The target is a MIP18 family-like domain-containing protein from Lactobacillaceae.

Target sequence: MIGEKMSDKEKEIYNALKTVIDPELTVNLVDLGFIYDIQVEDRTAIIKMTLTIMGCPLTELLNKEITTAVTFVPQIEKCKINLVWYPQWTPDKMSRAARLILGIH

Starting minibinder sequence: NSAERKLRRFIRAVRSIISAFKRAKRRGDREAMIALVRALRRVIREMAKEDLSPDDREVVDFVEIILPRFVEEARAQ

In silico complex, binder last:
């Protein structure tokens, strides 16, 4: 989905996710490359995403912030987060800006 | 040439400010955190004057997007 042309609603959700920042990395989830897919079914946004480690203690905080940002998008009432561990996240999934600011590679 | 050098200085400054901000947060130094937010805002303003390529403008935009989080953290300290 992310490598394909997104619908207008999916773009709105994508932009909303840019406002959600991982507090340890100080980088938004989109620029970190954590968002694998965005789908909308009825008034529910379904976010397929990953994190760098399983059981991260910040997972609950991020779930709340993601849900808040996504449900602020007009006509989106619910947010379902589908946390996956495949494909494995690697630093090359980060945006150029994020890599430059974090000093990676 | 000139814009490229200014962008590299910007990136270096931002990385230094973020590193110092995290250190100030660990020691509970709210005044240092506030000063570093102001420094971050200042370097962003300096780059607003530059004629950057779209790719390089994205780097400045990225820093602008994360700035409010630093403000919130300084306030919460």
């Amino acid at each position: 989905m992310i490598g394909e042309k997104m619908s207008d609603k999916e773009k709105e959700i994508y932009n909303a996710l840019k406002t959600v920042i991982d507090p340890e990395l100080t980088v938004n989830l989109v620029d970190l490359g954590f968002i694998y897919d965005i789908q909308v079914e009825d008034r529910t946004a379904i976010i397929k995403m990953t994190l760098t480690i399983m059981g991260c203690p910040l997972t609950e905080l991020l779930n709340k912030e993601i849900t808040t940002a996504v449900t602020f998008v007009p006509q989106i009432e619910k947010c379902k987060i589908n946390l996956v561990w495949y494909p494995q996240w690697t630093p090359d999934k980060m945006s150029r800006a994020a890599r430059l600011i974090l000093g990676i590679h | 040439n000139s814009a490229e050098r200014k962008l590299r200085r910007f990136i270096r400054a931002v990385r230094s400010i973020i590193s110092a901000f995290k250190r100030a947060k660990r020691r509970g130094d709210r005044e240092a955190m506030i000063a570093l937010v102001r420094a971050l805002r200042r370097v962003i303003r300096e780059m607003a004057k530059e004629d950057l390529s779209p790719d390089d403008r994205e780097v400045v935009d990225f820093v602008e997007i994360i700035l409010p989080r630093f403000v919130e953290e300084a306030r919460a300290q």

All structures and binding effects described here are predicted by computation, and none has been measured.

The first candidate carries E58I, exchanging an acidic side chain in the binder's third helix for a branched hydrophobic one. E58 has no assignable partners, because the starting design cannot be placed reliably on the target. The replacement is predicted to weaken binding. The candidate's placement is also uncertain, so no contact explains the result, and the starting sequence remains the working design.

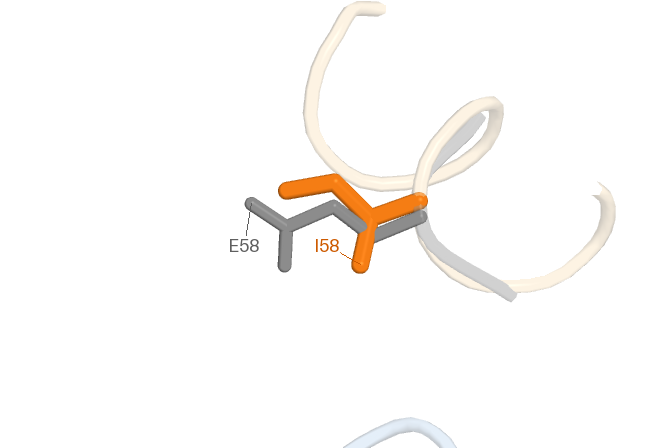
E58I is shown with the old side chain in gray and the new one in orange; target residues, blue in these close-ups, are too distant to appear here. Only one of the repeated predictions is pictured each time, with dashes for its possible hydrogen bonds; the text counts only contacts that most of the models share.

The next candidate combines I65A and R69Q in the third helix, trimming a hydrophobic side chain and removing a positive charge. Neither old residue has contacts that can be trusted. Predicted binding is improved, and the pair enters the working design. The binder now takes a defined position, in which Q69 grazes target I21 and A65 has no lasting partner. The smaller side chains may let the helix settle against the target, although the effect cannot be assigned to either replacement alone.

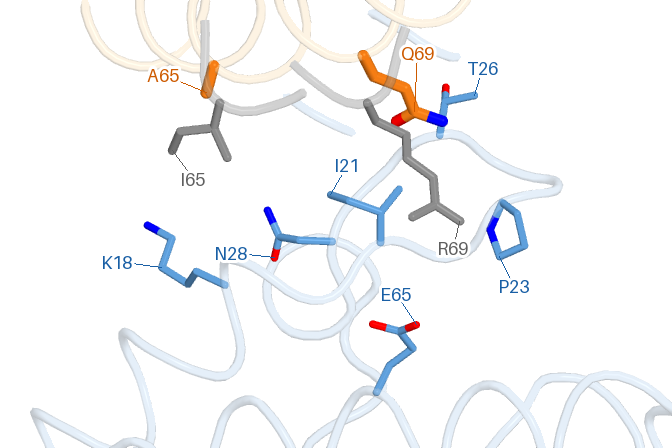
R69Q and I65A are shown with target K18, I21, P23, T26, N28 and E65.

In the first helix, R15L replaces an arginine that forms a hydrogen bond to the backbone of target L100. This candidate is expected to be a much weaker binder, and R15 stays. With leucine, the complex has no dependable geometry. A leucine side chain cannot donate a hydrogen bond, so the loss of this polar anchor is a plausible cause.

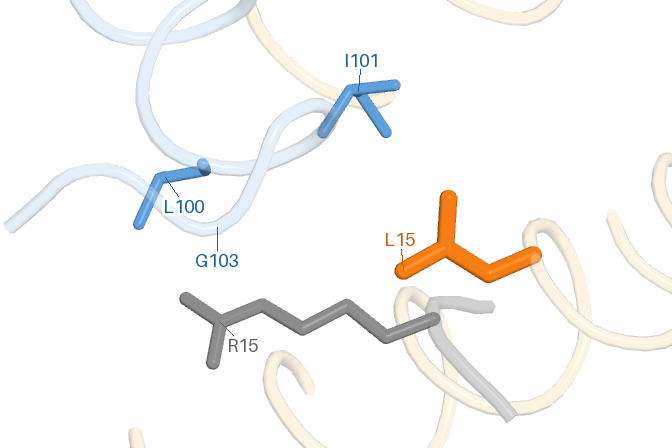
R15L is shown beside target L100, I101 and G103.

V59Y and Q69L are made together in the third helix. V59 rests against target A97 and I101, while Q69 lies at the edge of contact with target I21. Predicted binding is greatly reduced, and neither replacement is kept. The binder no longer finds a consistent position. A tyrosine ring may be too large for the space that valine fills against the target helix, though the loss of the polar glutamine could also contribute.

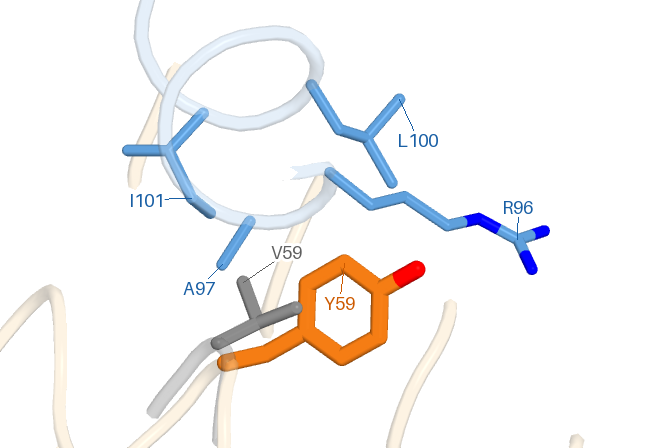
V59Y is shown with target R96, A97, L100 and I101.

F62P alters a third-helix residue whose ring spans two parts of the target, touching V27 and D31 in one and A97, A98 and I101 in the other. The modelled interface deteriorates sharply, and the working design keeps F62. No reliable arrangement remains from which to read new contacts. Proline lacks the backbone amide hydrogen needed within a helix, so it probably distorts the segment that also presents binder V59 and V63.

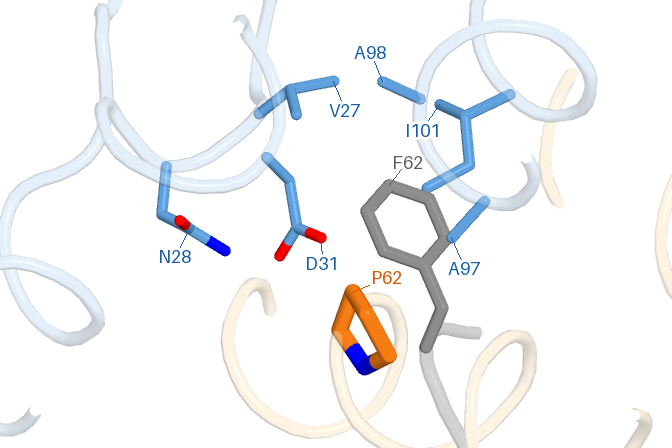
F62P is shown among target V27, N28, D31, A97, A98 and I101.

One position along, V63Y puts a large aromatic side chain in place of a valine that sits against target I101. The replacement is predicted to weaken binding severely and is dropped. The binder's location becomes uncertain. A likely reading is that the two helices approach too closely here to accommodate tyrosine.

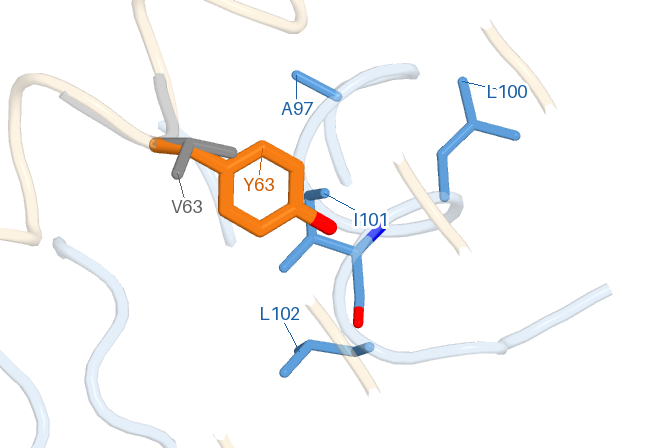
V63Y is laid onto the working design's pose, near target A97, L100, I101 and L102.

Another candidate introduces arginines into the third helix through D56R and V63R. D56 forms a salt bridge with target R96, and V63 makes its nonpolar contact with target I101. Predicted binding is far weaker, so both original residues stay. The candidate has no well-defined bound position, and either change could be responsible. R56 would set a positive charge against another arginine, while R63 would bring a long, charged side chain onto a hydrophobic surface.

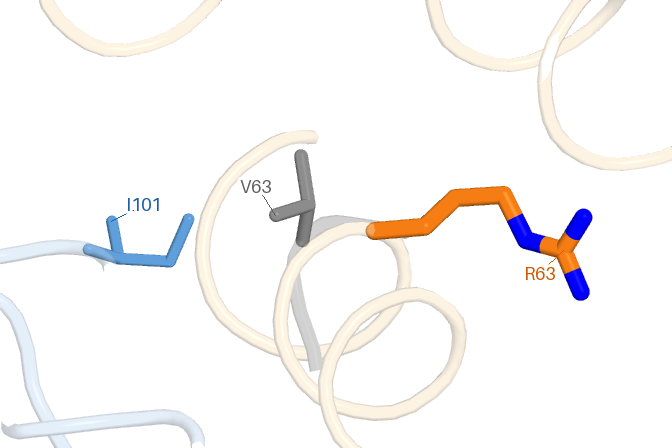
V63R is superimposed on the working design's pose beside target I101.

A35R in the second helix is paired with E72K in the third. Neither A35 nor E72 touches the target consistently. The pair is predicted to strengthen binding and is carried forward. At this stage R35 and K72 also lack persistent partners, so direct contacts do not explain the gain. Both replacements make the binder more positive, which might alter its longer-range attraction to acidic parts of the target.

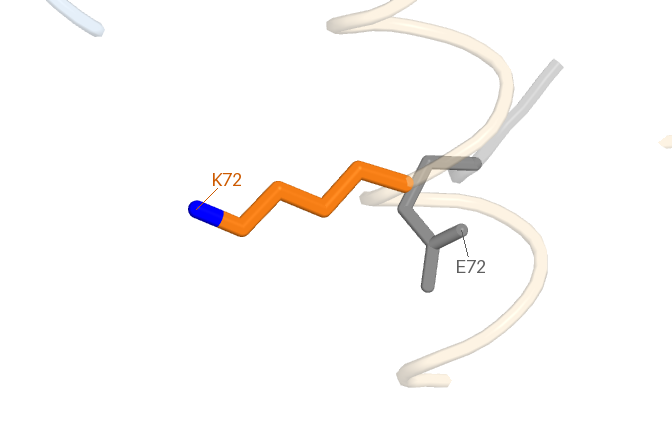
E72K is shown with no target residue near enough to be drawn.

The following candidate combines R15D in the first helix with D55F in the third. In the working design, R15 lies against target I101, and D55 is joined to target R96 by a backbone hydrogen bond. Predicted binding is sharply reduced, and the pair is discarded. The new side chains cannot be located on the target with confidence. Aspartate lacks the reach of arginine and reverses its charge, while phenylalanine removes an acidic group near target R96, so either could unsettle the complex.

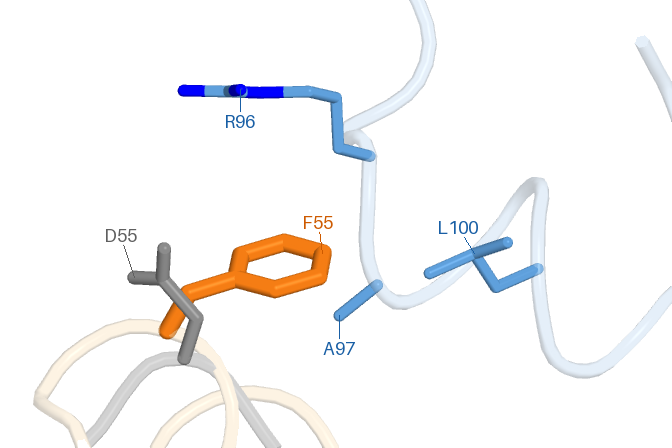
D55F is shown with target R96, A97 and L100.

R15I changes the same first-helix arginine alone, offering a branched hydrocarbon in place of the long side chain that touches target I101. The result is expected to be a far weaker binder, and R15 is retained. Again the model gives no settled complex. Hydrophobic character alone appears insufficient here, perhaps because the site calls for the length or polar tip of arginine.

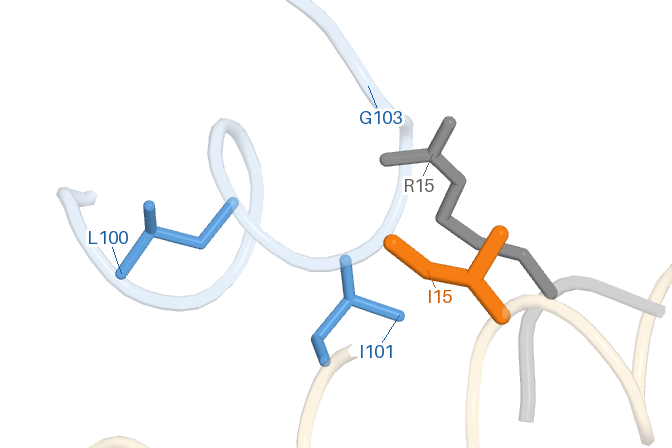
R15I is shown near target L100, I101 and G103.

Also in the first helix, R8M is combined with I11V. R8 has no regular partner, whereas I11 contacts target L100 and I101. The modelled interface improves, and both replacements join the working design. V11 preserves the contacts of the larger isoleucine, and M8 brushes target L100. A flexible, uncharged methionine may suit the rim of this hydrophobic patch, and valine may ease the fit, but their contributions are not separated.

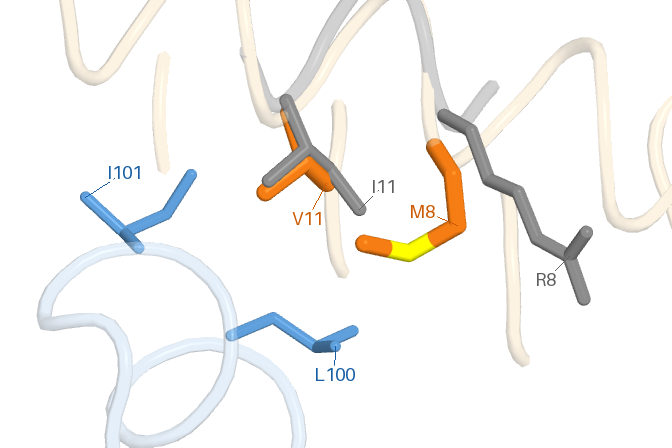
I11V and R8M are shown beside target L100 and I101.

R15L is then tried in this updated background, where R15 both hydrogen-bonds to the backbone of target L100 and leans on target I101. Predicted binding is much weaker, and the arginine remains. As before, the leucine variant has no trustworthy placement. The nearby changes have not made R15 dispensable, which supports the inference that its long stem and hydrogen-bonding tip supply something a shorter hydrocarbon cannot.

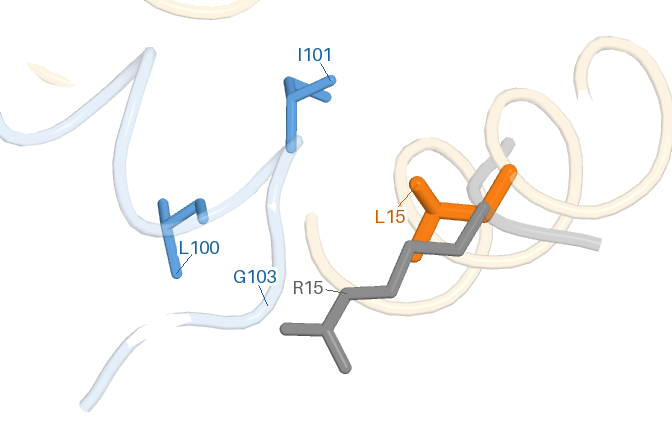
R15L is shown with the neighboring target residues L100, I101 and G103.

F62I replaces the third-helix ring that contacts target V27, D31, A97, A98 and I101 with a smaller aliphatic group. Predicted binding is stronger, and I62 is adopted. Isoleucine still meets target D31, A97 and I101 but gives up V27 and A98.

Contacts also shift elsewhere. In the first helix, binder I18 now rests on target T26 and binder K22 hydrogen-bonds to it, while binder V14 and R15 lose their packing against target I101. Binder E58 comes close to the similarly charged target D31. Removing the ring probably lets the binder reseat toward the T26 loop, with a benefit that outweighs the lost packing and possible repulsion.

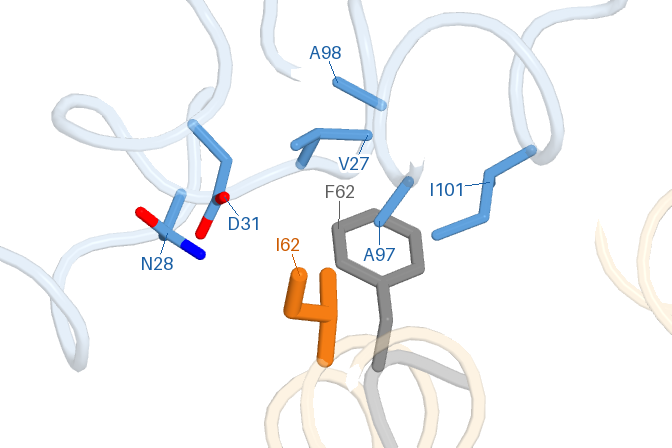
F62I is shown among target V27, N28, D31, A97, A98 and I101.

I62H and V63L next change adjacent residues of the third helix. I62 touches target D31, A97 and I101, and V63 also meets I101. The modelled interface deteriorates greatly, leaving the working design as it is. H62 lies against target V27 and A97 and hydrogen-bonds to D31, while L63 maintains contact with target I101. Binder E58 moves away from D31, but binder I18 and K22 lose their hold on target T26. Added bulk at one or both positions may push the binder off that loop, at a cost the new hydrogen bond does not repay.

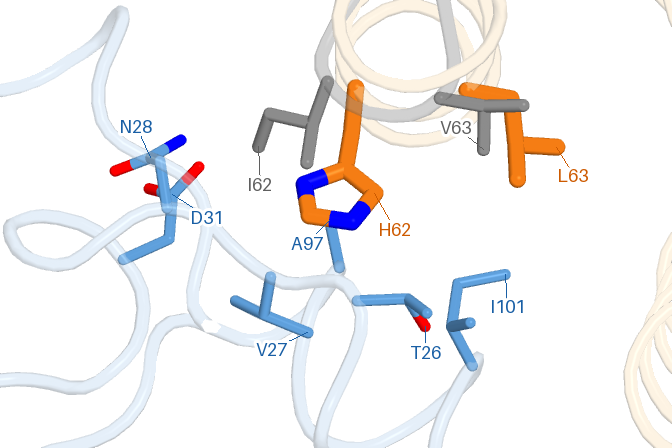
I62H and V63L are shown with target T26, V27, N28, D31, A97 and I101.

I62A cuts the side chain that contacts target D31, A97 and I101 down to a methyl group. The replacement is predicted to strengthen binding and passes into the working design. A62 itself only skims target N28, D31, A97 and I101. However, binder M8 and V59 now pack against target L100, binder R15 regains target I101, and binder E58 is no longer close to target D31.

A small residue at position 62 seems to allow the surrounding side chains to fit better. Alanine also favors a helical backbone, which would explain why it fares so differently from the compact but helix-disrupting proline.

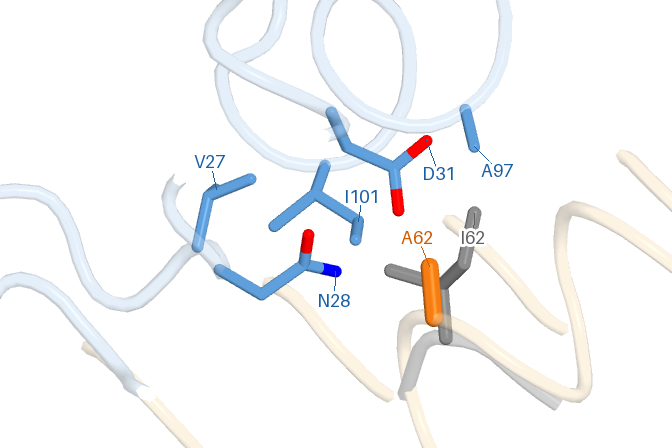
I62A is shown with target V27, N28, D31, A97 and I101.

E58S and A65Q place neutral polar side chains at two sites in the third helix. E58 makes only glancing contact with target A97, as A65 does with target K18 and I21. Predicted binding is essentially unchanged, and the working design keeps E58 and A65. S58 still just reaches target A97, while Q65 rests against target T19. These peripheral positions may tolerate such changes, or the two effects may offset each other.

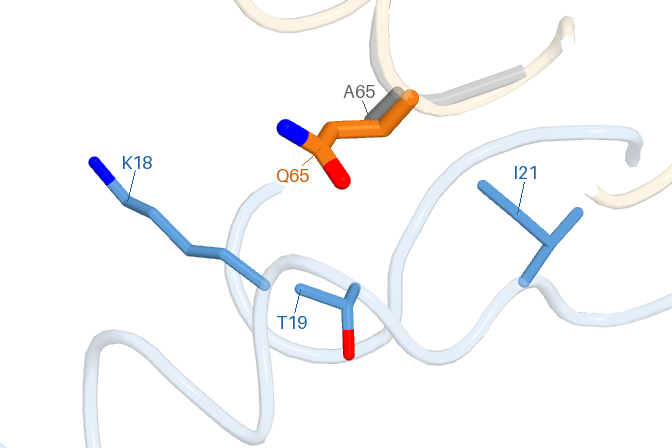
A65Q is shown near target K18, T19 and I21.

The best design overall is therefore the one obtained with I62A, which differs from the start by R8M, I11V, A35R, F62A, I65A, R69Q and E72K. It is expected to be a much stronger binder than the starting design, and its interface is modelled with confidence.

Final sequence: NSAERKLMRFVRAVRSIISAFKRAKRRGDREAMIRLVRALRRVIREMAKEDLSPDDREVVDAVEAILPQFVKEARAQ

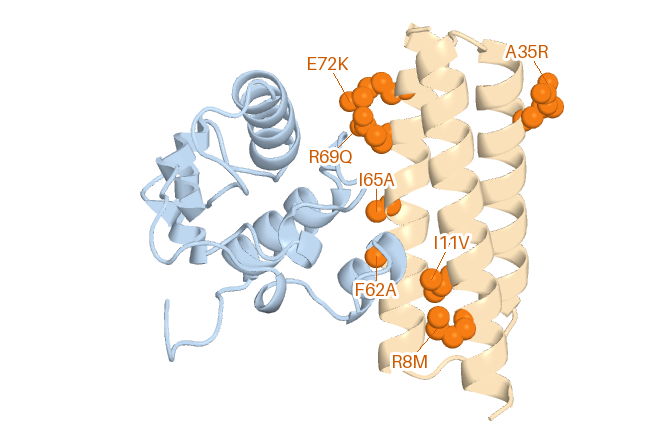
The whole final complex is shown with the target in pale blue, the binder in pale orange and the side chains that differ from the start as orange spheres.

The predictions favor a binder whose first and third helices cover the hydrophobic patch formed by target A97, L100 and I101 with modestly sized nonpolar side chains. Binder M8 and V11 meet L100, V59 meets A97 and L100, and V63 meets I101. Arginine is preferred at binder position 15, where it lies against target I101 and G103 in the final complex. Beside the patch, binder D55 shares a backbone hydrogen bond with target R96, and the acidic D56 forms a salt bridge with it.

They also favor a small, helix-compatible residue at binder position 62, with alanine the best of those tried. This appears to let the binder engage the target loop around T26 while holding the hydrophobic patch. The nonpolar binder residues I18, I66 and F70 gather on T26, and binder K22 donates hydrogen bonds to T26 and the backbone of target E24. Binder Q69 rests on target I21, and the positive K72 pairs with target E65 in the final model.

The predictions disfavor leucine or isoleucine at binder position 15, proline at 62 and tyrosine at 63. Evidence from paired replacements adds less certain warnings against a bulky ring at 59, histidine at 62, larger side chains at 63 and removal of the aspartates near target R96. Against this target, a side chain that leaves room for its neighbors can do more for predicted binding than one that makes extensive contacts of its own.